The target was an alpha/beta hydrolase fold-3 domain-containing protein from Limosilactobacillus fermentum.

Target sequence: MNSRRVIKQDVWIERPDHSNLRLAIFRAKQVATKHPATGILWLHGGGYALETAENALVYAEQLVADGRSVMVAPEYTTSALAPYPAALDDCYLALTWLRDNATRFGVNPNQLVVGGDSAGEGLTAAVCLRARDQGDVKIDW

Starting minibinder sequence: GGMTFAVLDEASPPGQIFDLPADRDPDDPEPDLVVQPLSNGDAVVVDRRTVSFFAMPLDEARRL

Here is the predicted structure of the unmutated complex.
């Protein structure tokens, strides 16, 4: 079993409709490197059933405890609460928040990773496609 | 089973999507270290066995 070498912090960010999205932020107690960390957006599995960001702790102990990464896990709107694209919208909002706030958490904004298991794998792909499309729109202006 | 990851680059569309299975197929030809170049001249090196991510200059990453 991994040690309890991970700190969890909650942050609430505002959706466009002014409701709040909860982000669970996982960091190591001991930073292992003098360089900025990798930022990981973690998209929990469990289908589109009701899930909480706390389910990410098992993965945080694997991915974050070495002190080289910081994980952000959004409590995104599941299919139990709203249909697609509500989950994707929340995940993408969390991604843009992570990018914009990376340095506050010792994260290099050029070292961002999106990951997930089960249903989070599909959201990982969807977030990547959306990030590509937004970049193309900005470049083509 | 396992996990899926993608390394992002703010200056361009996201890079390669990686599947990081819990049990690696011994016939899988994919390398243990995957280098994802970034537009700024750095790279993220992905260690698929430990699910670890390391930033370094691209030239250094290519020599691993």
């Amino acid at each position: 079993m991994n040690s309890r070498r991970v700190i969890k912090q909650d942050v609430w960010i505002e959706r466009p409709d002014h409701s709040n999205l909860r982000l669970a932020i996982f960091r190591a107690k001991q930073v292992a490197t003098k360089h900025p960390a990798t930022g990981i957006l973690w998209l929990h599995g469990g289908g589109y059933a009701l899930e909480t960001a706390e389910n990410a702790l098992v993965y945080a102990e694997q991915l974050v405890a070495d002190g080289r990464s910081v994980m952000v896990a959004p409590e995104y709107t599941t299919s139990a609460l709203a249909p697609y694209p509500a989950a994707l919208d929340d995940c993408y909002l969390a991604l843009t928040w992570l990018r914009d706030n990376a340095t506050r958490f010792g994260v290099n904004p050029n070292q961002l990773v999106v990951g997930g298991d089960s249903a989070g794998e599909g959201l990982t792909a969807a977030v990547c496609l959306r990030a590509r499309d937004q970049g193309d729109v900005k470049i083509d202006w | 089973g396992g996990m899926t990851f993608a390394v992002l680059d703010e200056a361009s569309p996201p890079g390669q999507i990686f599947d990081l299975p819990a049990d690696r197929d011994p016939d899988d030809p994919e390398p243990d270290l995957v280098v994802q170049p970034l537009s700024n001249g750095d790279a993220v090196v992905v260690d698929r066995r430990t699910v670890s991510f390391f930033a370094m200059p691209l030239d250094e990453a290519r020599r691993l």

Every structure and binding outcome here came from computational prediction, and none was measured.

The first mutant combined F5V, in the binder's first strand, with E10T in the following loop, and it scored below the starting design. It shrank an aromatic side chain and removed a negative charge. Neither design could be placed reliably on the target, so no contacts explained the drop. The start remained the parent, the best design so far and the basis for the next mutant.

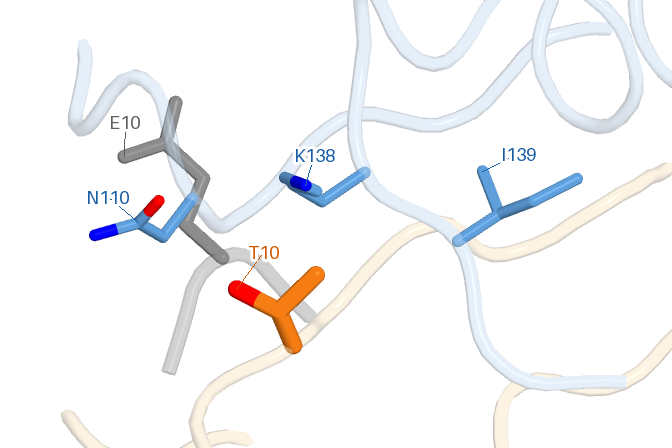
E10T near target N110, K138 and I139, with the parent overlaid on the mutant's pose; close-ups show old side chains in gray, new ones in orange and target residues in blue. Each close-up shows one of several predicted models, with close polar atoms joined by dashes; the text goes by what most predictions agree on, which may be fewer bonds.

N40H, in a binder loop, left predicted binding essentially unchanged. With an imidazole ring in place of the amide, the binder's position was still uncertain, and the mutation was not kept.

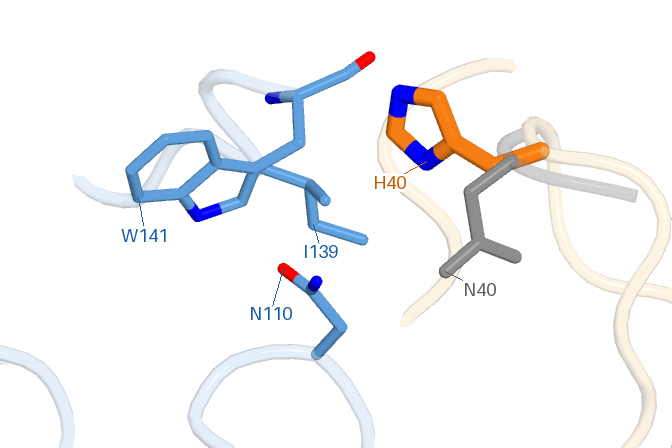
N40H with target N110, I139 and W141.

A6L, in the first strand, was predicted to impair binding. Leucine needs more room than alanine, but without a trustworthy model of the complex it was unclear whether that bulk was to blame.

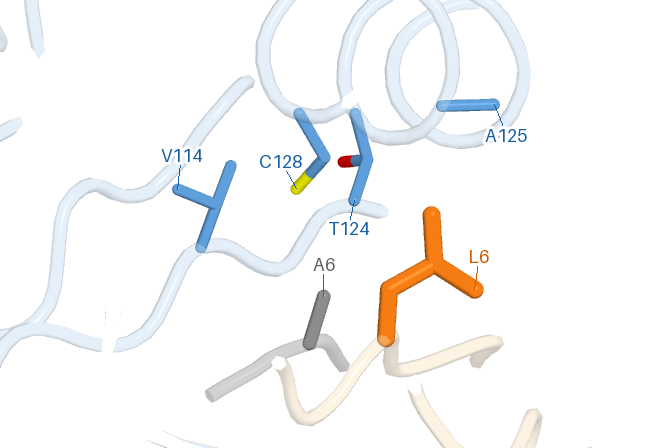
A6L with target V114, T124, A125 and C128.

A mutant carrying T4S and V7S in the first strand and F53T in the fifth scored below the parent. Each mutation removed nonpolar surface, which might have mattered for folding or binding, but the binding mode remained unresolved.

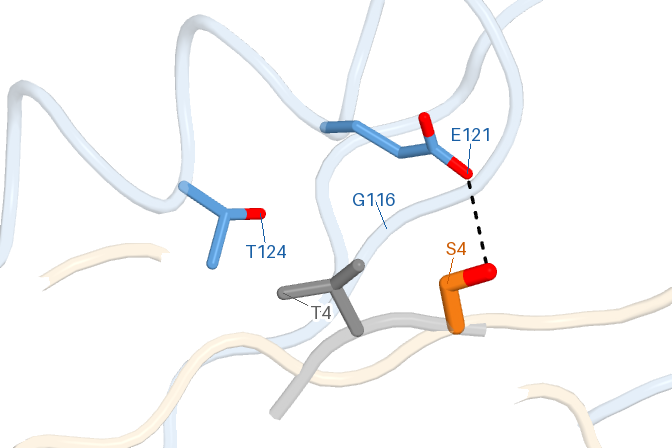
T4S with target G116, E121 and T124.

With F5N alone, predicted binding was reduced. Again there were no reliable contacts to compare. Asparagine is polar and generally less suited to a β-strand than phenylalanine, so it may have unsettled the binder's first strand.

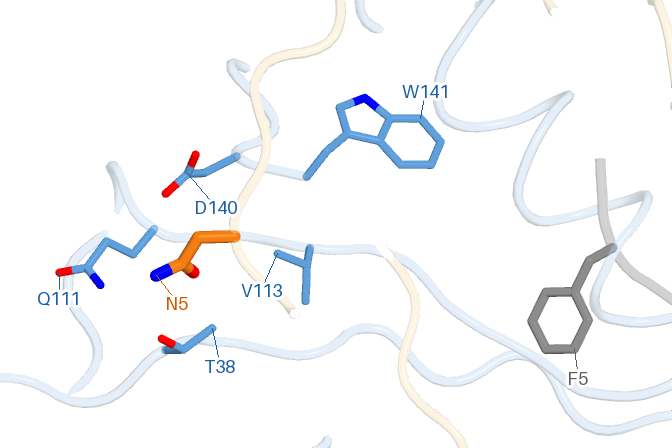
F5N with target Q111, V113 and W141, the parent overlaid on the mutant's pose.

Combining F5V and A6L with I17S, in the second strand, was expected to reduce affinity. A6L had already been unfavorable alone and may have contributed, though the complex was too uncertain to offer a structural explanation.

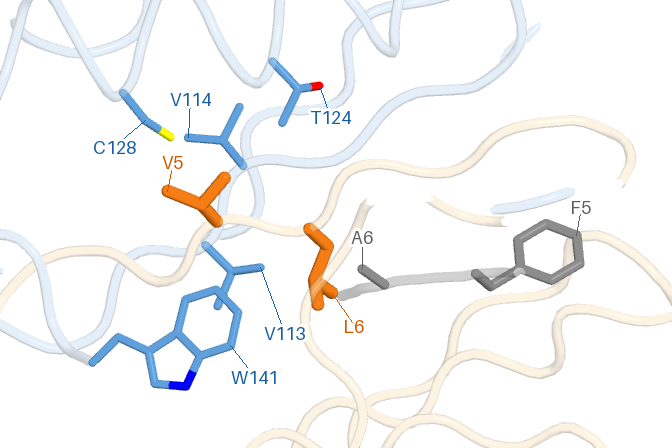
F5V and A6L with target V113, V114 and C128, the parent overlaid on the mutant's pose.

M3K in the first strand, together with the loop mutations P13Q and P14D, scored below the parent. This mutant added charges and removed prolines that may have stiffened the loop. It had no dependable placement either, and the starting design stayed the parent.

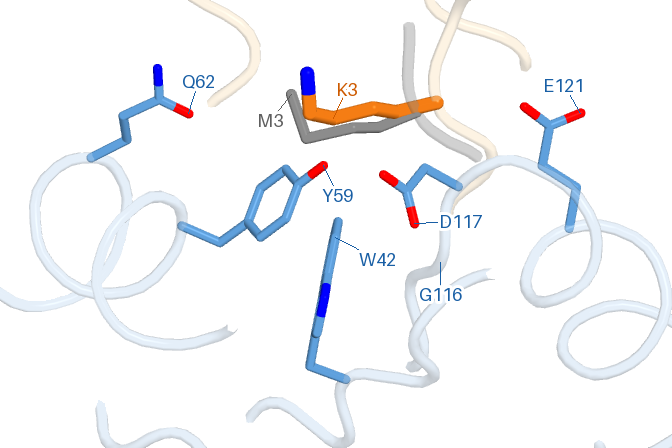
M3K with target W42, Y59, D117 and E121.

A55I, in the fifth strand, was predicted to improve binding greatly. The binder now took up a well-defined position, with its I55 resting against T38 and I40 on a target strand. Isoleucine favors β-structure and reaches farther than alanine, so it probably filled a space that a methyl group had left open. As the only mutation, it could be credited with the gain, and this mutant became the parent.

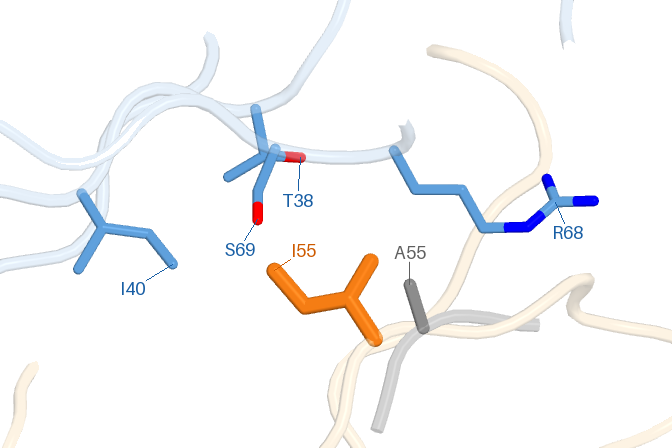
A55I with target T38, I40, R68 and S69, the previous parent overlaid on the mutant's pose.

Predicted binding fell sharply when E10L was paired with I17H. In the parent, binder E10 lay against target N110 and shared a backbone hydrogen bond with it, while binder I17 contacted target W141. The mutant could no longer be placed reliably. Putting the more polar histidine beside the tryptophan was one plausible cause, and putting leucine at a polar loop site was another. The pair did not separate them.

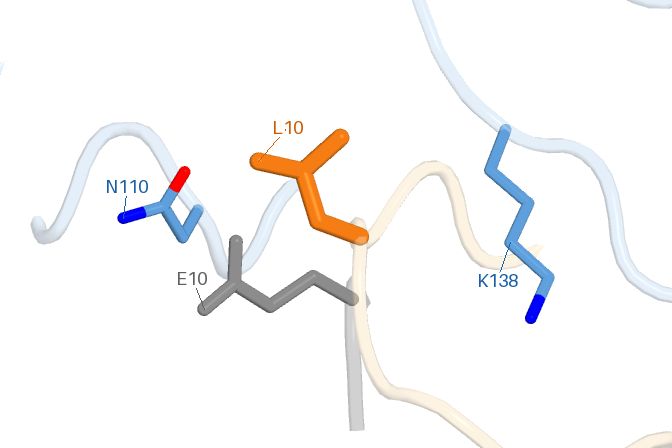
E10L with target N110 and K138.

E10Q scored about level with the parent and was not carried forward. Glutamine preserved both the contact and the backbone hydrogen bond with target N110, suggesting that the negative charge was dispensable. Elsewhere, binder G15 gained a backbone hydrogen bond to target K138 and binder I17 reached target I139, while binder D9 lost contact with target Q111.

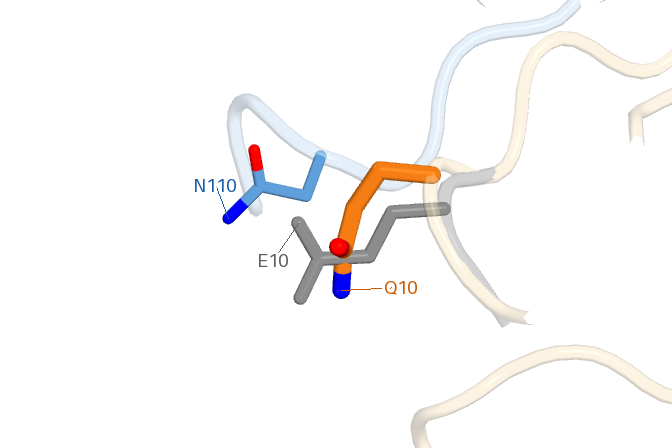
E10Q with target N110.

Together, E10D and the third-strand mutation L38I were expected to enhance affinity, and both passed into the new parent. Each kept its partner: binder D10 held the backbone hydrogen bond to target N110, and binder I38 sat against target Q111. Nearby, binder S39 came into contact with Q111, while binder N40 lost its hydrogen bonds to target P36 and Q111. These shifts did not clearly explain the gain, and neither mutation was tested alone.

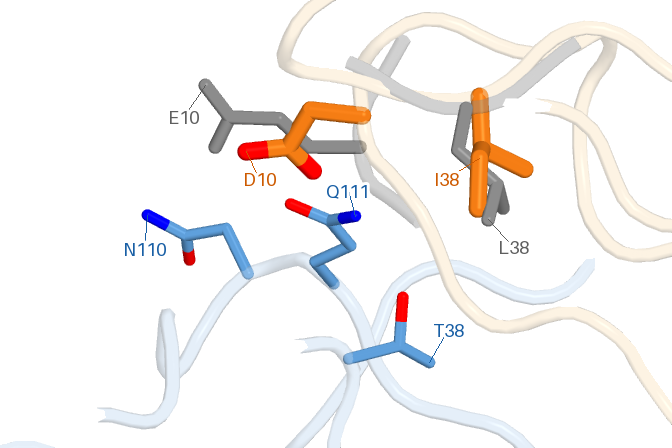
E10D and L38I with target T38, N110 and Q111.

The combination of F5V, G15P and F54R scored above the parent and replaced it. Binder G15 had only grazed the target loop from K138 to W141, whereas proline nestled against I139 and W141, plausibly adding nonpolar contact while stiffening its own loop. Binder L8 and P13 also gained contacts with target C128 and D140, respectively. On the other hand, binder V5 gave up most of the phenylalanine's contact with target V113, and binder T4 lost a hydrogen bond to target E121. Position 54, in the binder's fifth strand, only skimmed the target before and after. F5V had appeared in unfavorable combinations earlier, so its retention did not show that it helped.

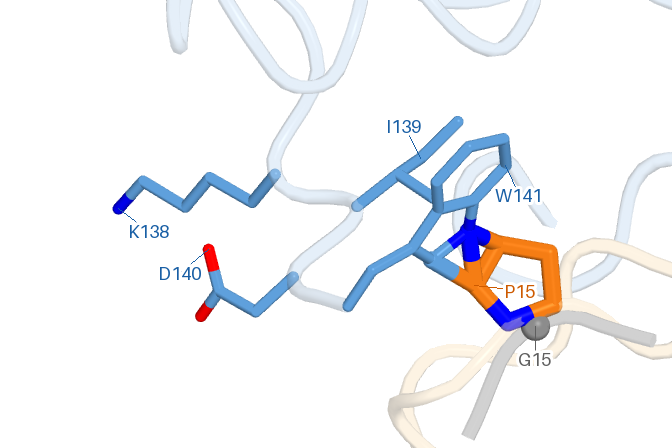
G15P with target K138, I139, D140 and W141.

P57Y, in the fifth strand, made no appreciable difference to predicted binding. Tyrosine kept the proline's contact with target R68 and also reached target H35. However, binder P15 lost contact with target W141, and the hydrogen bonds around target Q111 rearranged. The gains and losses may have cancelled, and the parent kept P57.

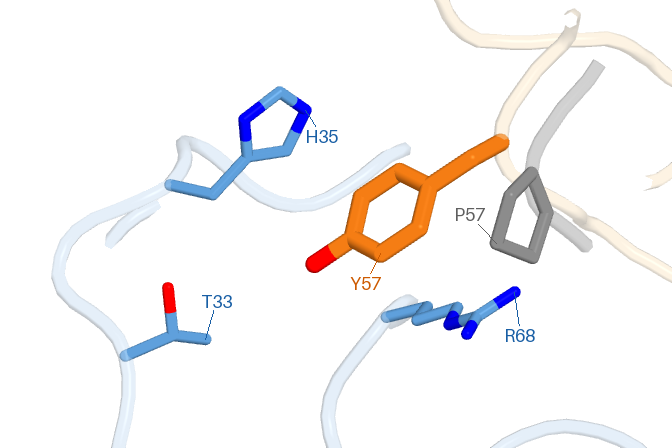
P57Y with target T33, H35 and R68.

Predicted binding was about unchanged by the loop mutations D10E and P13E. Binder E10 lost the backbone hydrogen bond to target N110 and only brushed that residue. Binder E13 placed a negative charge near target D140, where proline had made close contact. Both changes looked unfavorable, so the contacts did not account for the neutral result. Neither mutation was kept.

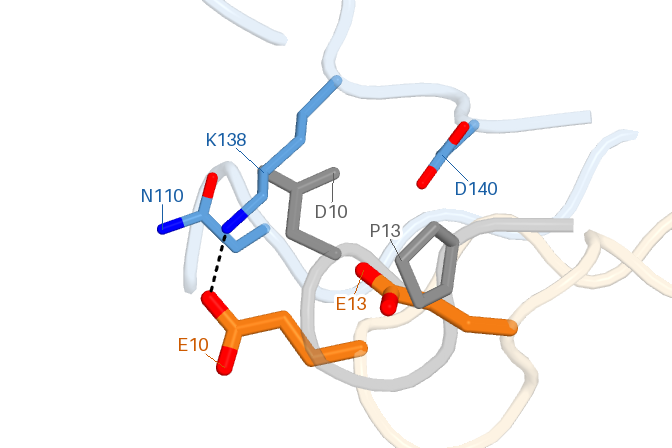
D10E and P13E with target N110, K138 and D140.

G2A, near the binder's N-terminus, and F53Y were jointly predicted to impair binding. Binder A2 retained the backbone hydrogen bond with target S118 and added one to target E121. Binder F53 had occupied a hydrophobic patch formed by target I40, W42, L63 and V113, and tyrosine lost the contact with W42. Its hydroxyl may have been poorly accommodated among these nonpolar groups, although a cost from G2A could not be excluded.

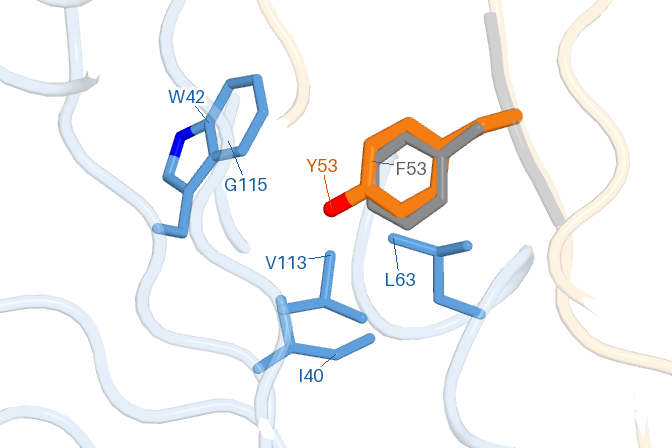
F53Y with target I40, W42, L63 and V113.

The first-strand mutations V5S, L8Q and D9E together scored far below the parent, and the complex lost its defined arrangement. Binder V5 and D9 had made only glancing contacts. Binder L8, by contrast, had shared a backbone hydrogen bond with target L112 and sat among target L112, V114, C128 and I139. A polar amide in that hydrophobic cluster was the likeliest problem, though serine at position 5 could also have weakened the binder's strand.

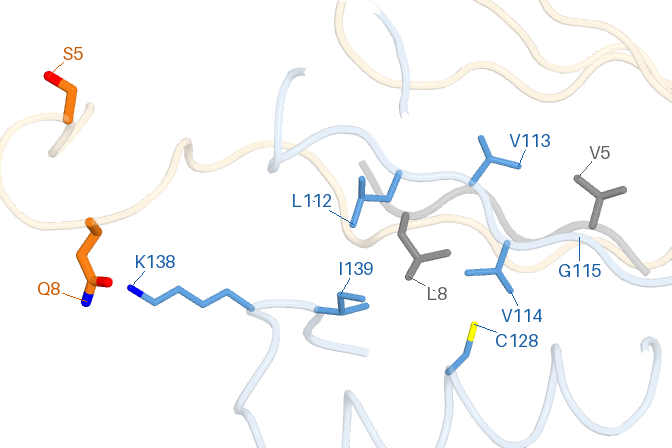
L8Q and V5S with target L112, V113, V114, C128 and I139, the mutant overlaid on the parent's pose.

D10E on its own left expected affinity about the same and was not adopted. Glutamate kept the contact and backbone hydrogen bond with target N110 and formed a further hydrogen bond to it, while binder I17 lost contact with target W141. Side-chain length at this position seemed to matter little, as would suit an interaction made mainly through the backbone.

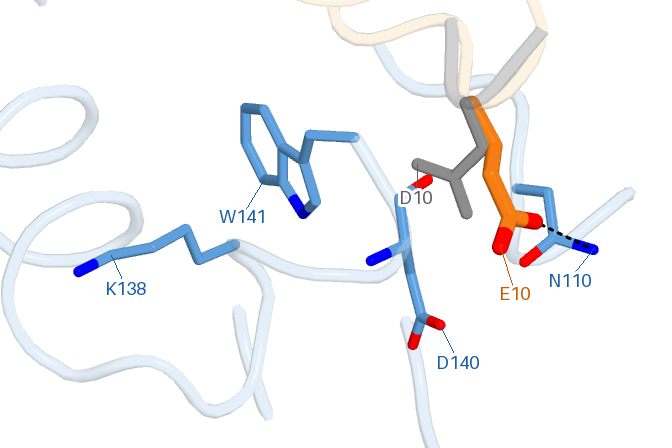
D10E with target N110, K138, D140 and W141.

The best design overall carried F5V, E10D, G15P, L38I, F54R and A55I. It had a confidently modelled interface, and its predicted binding was far better than that of the start.

Final sequence: GGMTVAVLDDASPPPQIFDLPADRDPDDPEPDLVVQPISNGDAVVVDRRTVSFRIMPLDEARRL

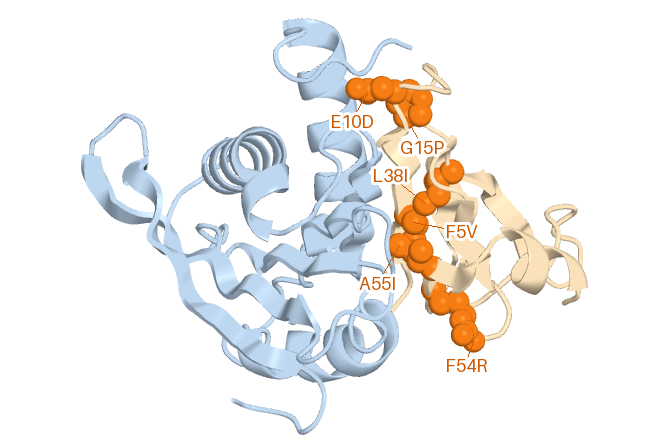
The final complex, with the target in pale blue, the binder in pale orange and side chains that differ from the start as orange spheres.

The predictions favored a binder that paired its first strand and flanking loops with the target's backbone, through hydrogen bonds from binder G2, T4, A6, L8 and D10 to target S118, G116, V114, L112 and N110, respectively. Around this pairing they favored hydrophobic side chains. The clearest case was isoleucine at binder position 55, against target T38 and I40. Evidence from combined mutations also supported phenylalanine at 53 in the patch around target W42, leucine at 8 beside target V114 and C128, and proline at 15 and isoleucine at 17 against target W141.

Polar contacts completed the modelled interface, with binder S39 and N40 hydrogen-bonding to target Q111 and binder D42 forming a salt bridge with target R68. Binder position 10 accepted aspartate, glutamate or glutamine, and position 57 accepted proline or tyrosine. The predictions argued against leucine at binder position 6 and asparagine at 5, at least in the starting design, and against combinations that put more polar side chains at the hydrophobic positions 8, 17 or 53.